# Side-chain swaps in a minibinder against a DUF218 domain-containing protein

Target sequence: MALPNHLIIRGETDTFIEHIKAGVRCLAQDYGNAVLVFSGGPTRNETTLSEAQSYANIASAHGYFNLISSSQDLVNSSKILIEDRALDSYHNVLFSLTLFYARFHTWPASLTIVSHAFKKFRLIDGHCAAIGFPLKRTAFVGIDPPGMASGENEAAIKGVGQAVDDWIADPHGRREKLAGKRAKRNPWRAWQGVFEEKIGKDDSAKGELVTQGAGEKETLVEDAPRPWE

Starting binder, 88 residues: QKELLESIKFYFRRSVENSSPETLRSNLKELGELLEDVAETVGAPEELKEEVKEFIEKAKDDDDATIEELVEEFEELHEKVEEAAEKQ

The site combines a helical surface of the target, including Phe16, Ile17, Glu51, Ser54, Asn57 and Ile58, with loops carrying Asp14, Arg44, Thr47, Leu49 and Pro146. The binder meets it with its first two helices. All structures and effects described here come from computation, with no experimental measurement behind them.

Each variant is built on and compared with the template, meaning the best design so far. Swaps are always in the binder.

## Tyrosine in place of Glu6

This swap is predicted to impair binding severely. On the binder's first helix, Glu6 hydrogen bonds to the target's Thr47, whereas the tyrosine variant cannot be placed reliably on the target. Losing that bond or having to fit a bulky ring could be responsible.

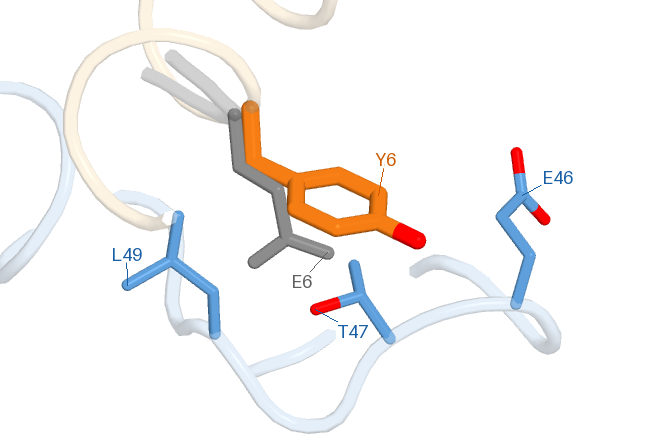
Tyrosine in place of Glu6 near the target's Glu46, Thr47 and Leu49, with the old side chain gray, the new one orange and target residues blue. Each close-up shows one of several predicted models, with close polar atoms joined by dashes; the text counts only contacts that most of the models share.

## Leucine in place of Glu3, phenylalanine in place of Asn18

With these two first-helix swaps, the variant is predicted to bind worse. Glu3 rests against the target's Leu49 and hydrogen bonds to its Asn57; leucine cannot make that bond and only grazes Asn57. Binder position 18 stays peripheral, brushing the target's Thr15 before and Asp14 after. The missing bond is a plausible cause, though neither swap is tested alone.

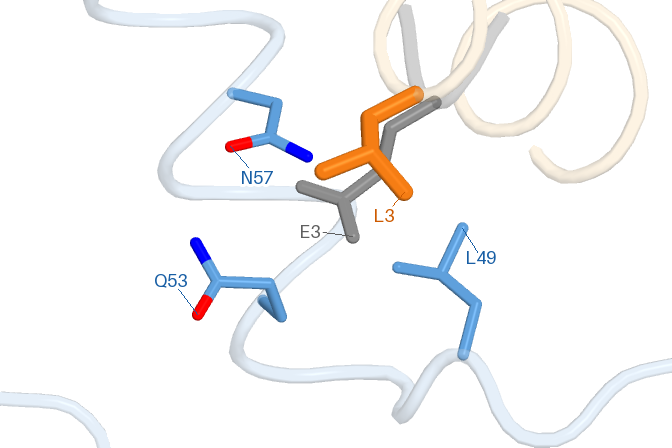
Leucine in place of Glu3, beside the target's Leu49, Gln53 and Asn57.

## Aspartate in place of Ser7, arginine in place of Asn18

Binding is predicted to be far worse with this pair. Ser7 sits against the target's Ser54 and Ile58 and hydrogen bonds to its Asn57, while Asn18 hardly reaches the target. No dependable binding arrangement emerges for the variant. A charge may be costly in the close quarters of position 7, but the arginine could also contribute.

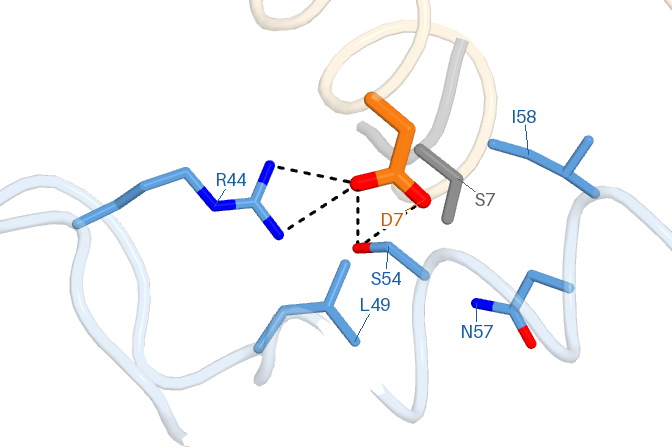
Aspartate in place of Ser7, with the target's Ser54, Asn57 and Ile58.

## Histidine in place of Glu3

Histidine here is predicted to impair binding greatly. The model no longer settles on a convincing complex, so nothing can be said about new contacts. Histidine can hydrogen bond, but its shorter, uncharged ring may not reproduce the way glutamate reaches the target's Asn57.

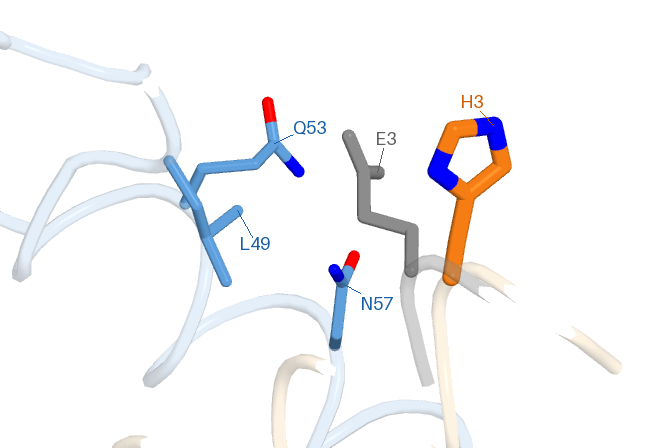
Histidine in place of Glu3, near the target's Leu49, Gln53 and Asn57.

## Alanine in place of Ser7

The alanine variant is predicted to bind much worse, and its position on the target is uncertain. Alanine is essentially serine without the hydroxyl, so crowding is an unlikely explanation. The result suggests that the hydrogen bond to the target's Asn57 matters and that smallness alone is insufficient.

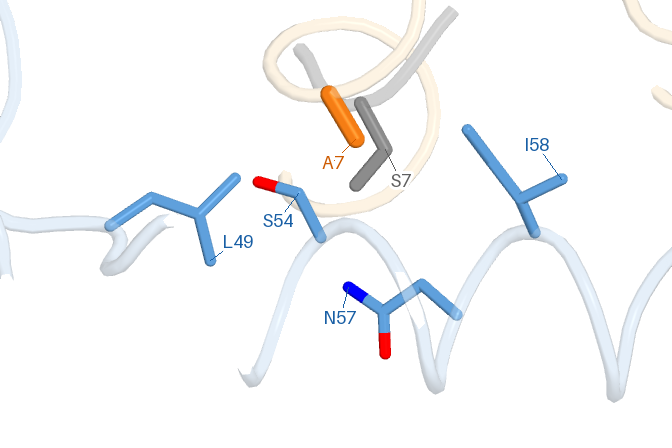
Alanine in place of Ser7, facing the target's Ser54, Asn57 and Ile58.

## Asparagine in place of both Glu17 and Thr23

Together these swaps are predicted to impair binding. In the template, Glu17 lightly contacts the target's Arg44, and Thr23, on the second helix, leans on the target's Phe16. The variant gives no trustworthy complex. It gives up both a negative charge near arginine and a methyl group near an aromatic ring, and either could matter.

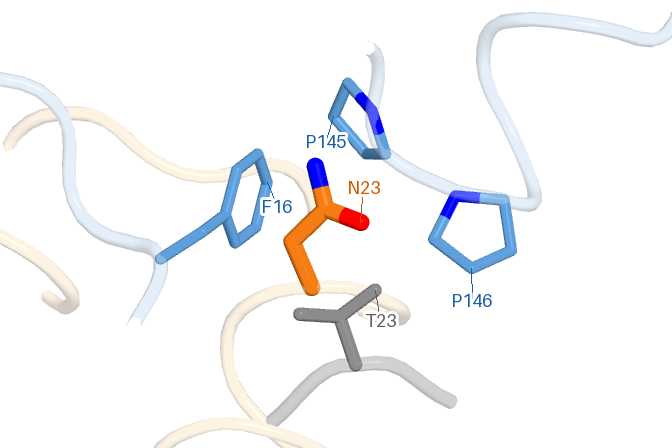
Asparagine in place of Thr23, with the target's Phe16, Pro145 and Pro146.

## Tryptophan in place of Asn27

Tryptophan at this second-helix position is predicted to bind worse. Asn27 hydrogen bonds to the backbone of the target's Thr15, while the variant's docking is unresolved. A backbone partner requires a close, well-aimed approach, which a large indole probably cannot manage.

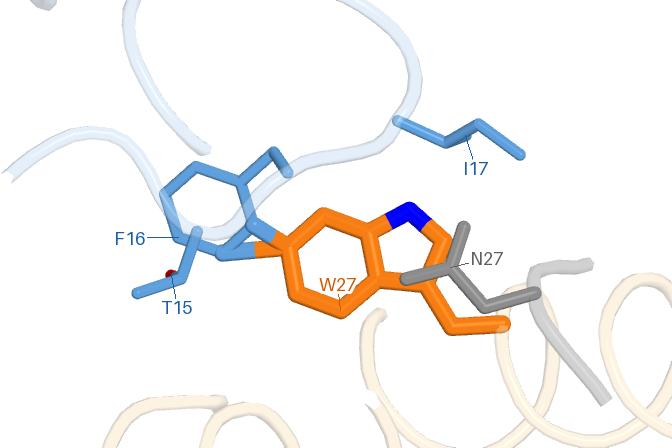
Tryptophan in place of Asn27, near the target's Thr15, Phe16 and Ile17.

## Histidine in place of Arg13

This variant is predicted to bind better and becomes the template. Arg13, on the first helix, puts a positive charge near the target's Arg44. Histidine, mostly neutral at physiological pH, lies against that arginine instead. Relief of repulsion is the likely benefit, and the gain comes even though the binder's Arg14 loses contact with the target's Thr15.

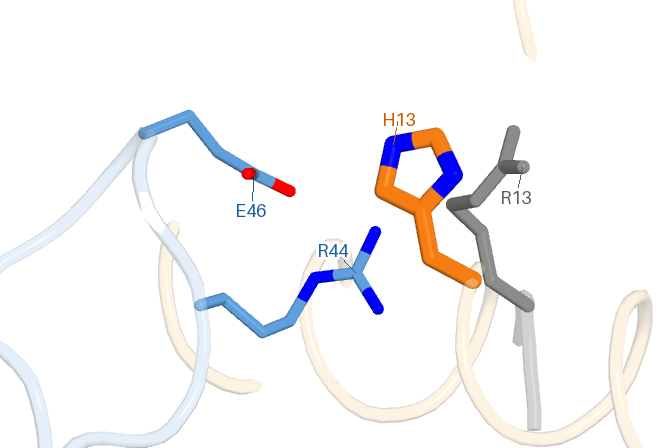
Histidine in place of Arg13, beside the target's Arg44 and Glu46.

## Leucine in place of Glu6, histidine in place of Leu34

A large loss of binding is predicted for this combination. Glu6 contacts the target's Thr47 and Leu49, hydrogen bonding to the former, and Leu34 on the second helix covers the target's Ile58, Ala61 and His62. The variant has no reliable placement. Removing a hydrogen bond and putting a polar ring on a largely nonpolar patch could both hurt, and their shares cannot be separated.

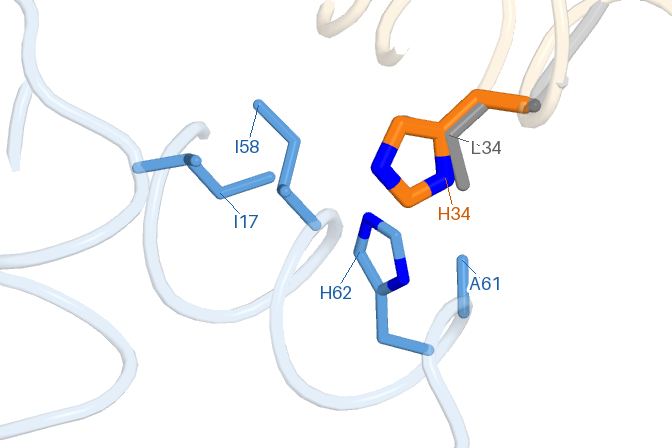
Histidine in place of Leu34, overlaid on the earlier design's pose, with the target's Ile58, Ala61 and His62.

## Alanine in place of Glu22, aspartate in place of Glu30

These second-helix swaps are predicted to improve binding, and both join His13 in the template. Glu22 lies against the target's Pro146, which alanine only skims, while Asp30 keeps the contact that Glu30 makes with the target's Ile17. Both side chains get shorter and one charge disappears, but the contacts do not explain the gain or show which swap supplies it.

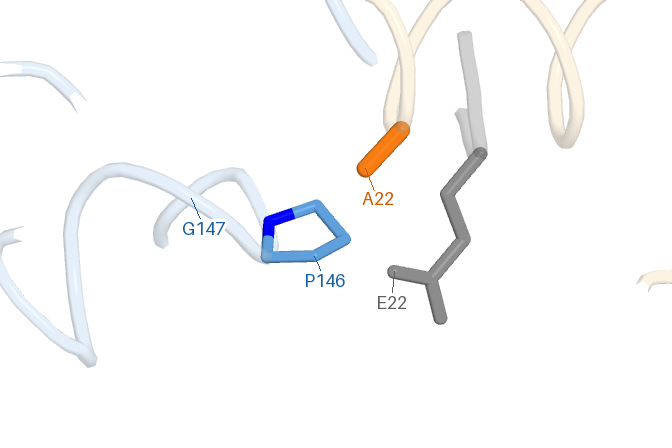
Alanine in place of Glu22, near the target's Pro146 and Gly147.

## Leucine in place of Tyr11

Leucine is predicted to improve binding greatly and is carried forward. Tyr11, midway along the first helix, contacts the target's Phe16 and Ile58; leucine keeps both and adds the target's Ser54. Elsewhere, the binder's Arg14 and Ser15 come to rest on the target's Phe16, and its loop residue Ser19 hydrogen bonds to the target's Asp14. A smaller hydrophobic side chain apparently lets this whole stretch seat more closely.

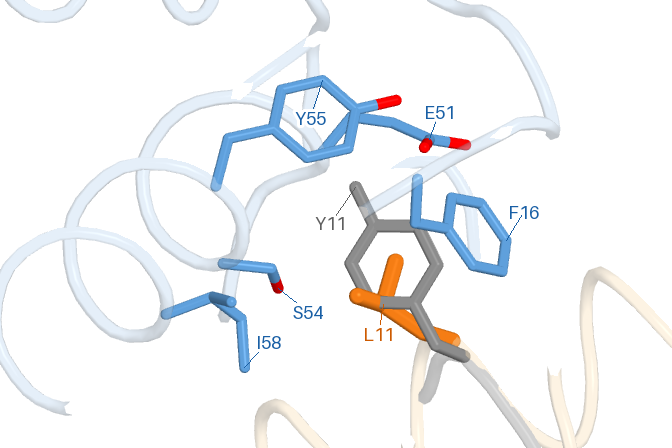
Leucine in place of Tyr11, among the target's Phe16, Ser54, Tyr55 and Ile58.

## Phenylalanine in place of Arg14, lysine in place of Ser26

Predicted binding is about the same with this pair, so the template stays. Arg14 contacts the target's Phe16 and forms a salt bridge with its Glu51, but also lies near its positive Arg185. Phenylalanine loses both charge interactions and touches the target's Asp14, Phe16 and Glu51. On the second helix, Ser26 just reaches the target's Pro146, whereas lysine forms a salt bridge with the target's Glu18. Gains and losses may cancel.

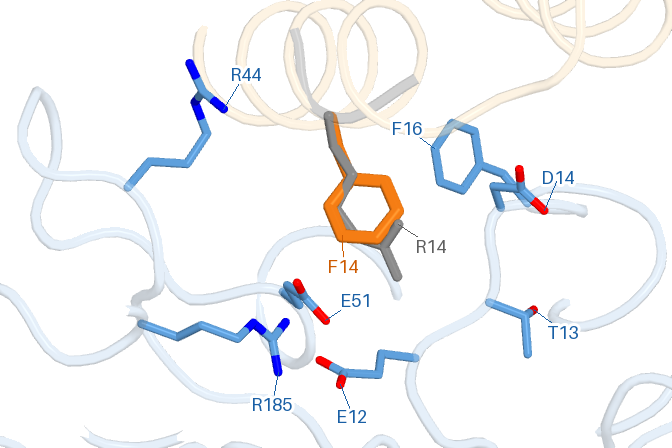
Phenylalanine in place of Arg14, with the target's Asp14, Phe16, Glu51 and Arg185.

## Phenylalanine in place of Arg14

Alone, this swap is predicted to leave binding essentially unchanged, and it is not kept. The ring lies against the target's Asp14 and Phe16. Nonpolar contact and relief from the target's Arg185 may offset the lost salt bridge to its Glu51, so that bridge appears replaceable.

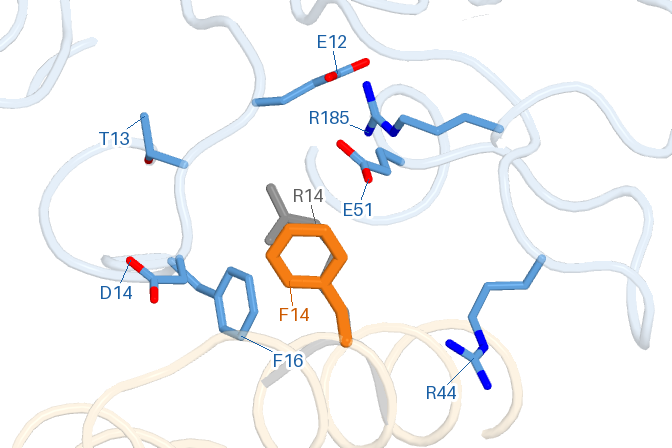
Phenylalanine in place of Arg14 as a single swap, near the target's Asp14, Phe16 and Glu51.

## Asparagine in place of His13

The asparagine variant is predicted to bind about as well as the template, which keeps histidine. Contact with the target's Arg44 gives way to a hydrogen bond with its Glu46, and the binder's Arg14 gains bonds to the target's Tyr55 and Thr13 backbone. Since two different neutral residues perform similarly, shedding the original positive charge probably matters more than the ring.

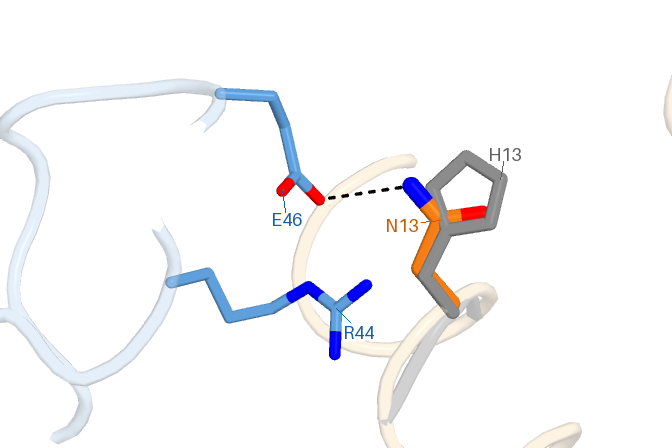
Asparagine in place of His13, beside the target's Arg44 and Glu46.

## Glutamine in place of Asn27

Lengthening this side chain by one methylene is predicted to impair binding sharply. Asn27 now hydrogen bonds to the backbone of the target's Asp14 and touches its Phe16, and glutamine preserves both interactions. However, the binder's Arg14 and Ser15 lose the target's Phe16, and its Ser19 loses the bond to Asp14. These contacts arrived with Leu11, suggesting that the longer amide disturbs that close seating, despite new contacts with the target's Thr15 and between the binder's Leu31 and the target's Phe16.

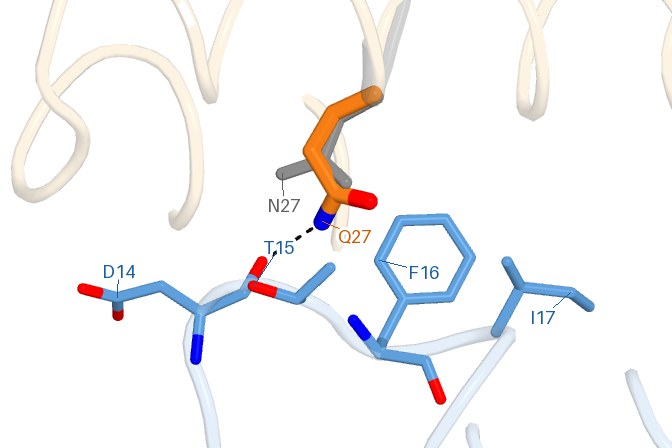
Glutamine in place of Asn27, with the target's Asp14, Thr15 and Phe16.

## Lysine in place of Ser26

This swap makes little difference to predicted binding and is not adopted. Lysine rests on the target's Pro146, which serine only brushes, and the earlier salt bridge to the target's Glu18 does not reappear. The position seems to be a tolerant edge of the interface.

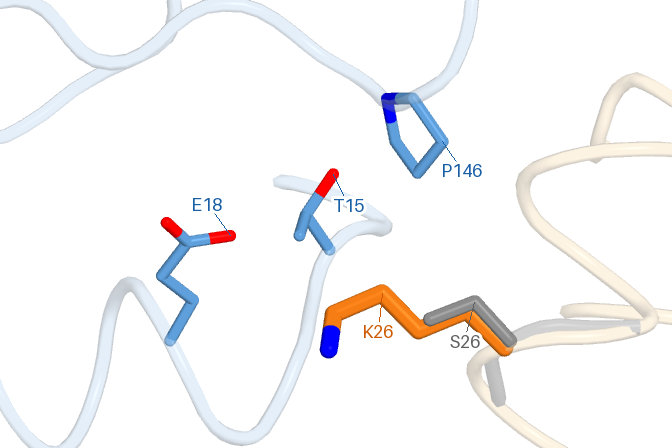
Lysine in place of Ser26, near the target's Thr15, Glu18 and Pro146.

## The best design and what the target favors

The best design carries Leu11, His13, Ala22 and Asp30. It is predicted to bind far better than the start, with a confidently modelled interface.

Final sequence: QKELLESIKFLFHRSVENSSPATLRSNLKDLGELLEDVAETVGAPEELKEEVKEFIEKAKDDDDATIEELVEEFEELHEKVEEAAEKQ

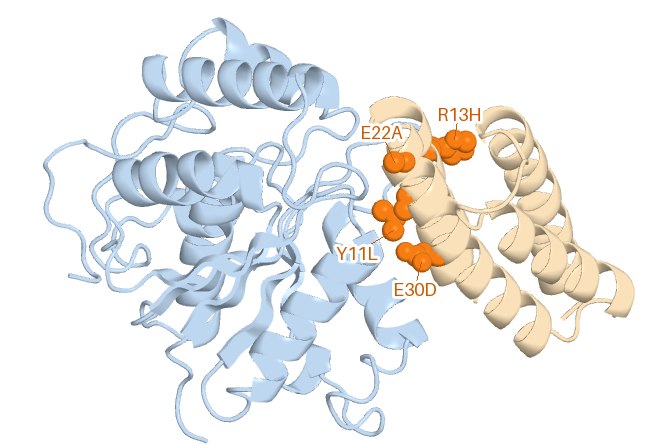
The final complex, with the target pale blue, the binder pale orange and side chains that differ from the start as orange spheres.

The predictions favor a compact hydrophobic side chain at binder position 11, with leucine fitting against the target's Phe16, Ser54 and Ile58 in preference to tyrosine. Around it they favor precisely sized polar groups: binder Glu3 and Ser7 bonding to the target's Asn57, and binder Asn27 reaching the backbone of the target's Asp14. Binder Glu6 is also best retained, although in the final model it contacts the target's Leu49 without the bond to Thr47. The binder's Phe10 and Leu34 supply further nonpolar contact, but neither is tested alone.

Near the target's Arg44, the predictions favor a neutral residue at binder position 13. Alanine at 22 and aspartate at 30 are favored as a pair, while positions 14 and 26 tolerate the alternatives tried. The changes to avoid are a positive charge at 13, loss of the hydroxyl at 7, a ring at 3 or 6, and anything larger than asparagine at 27.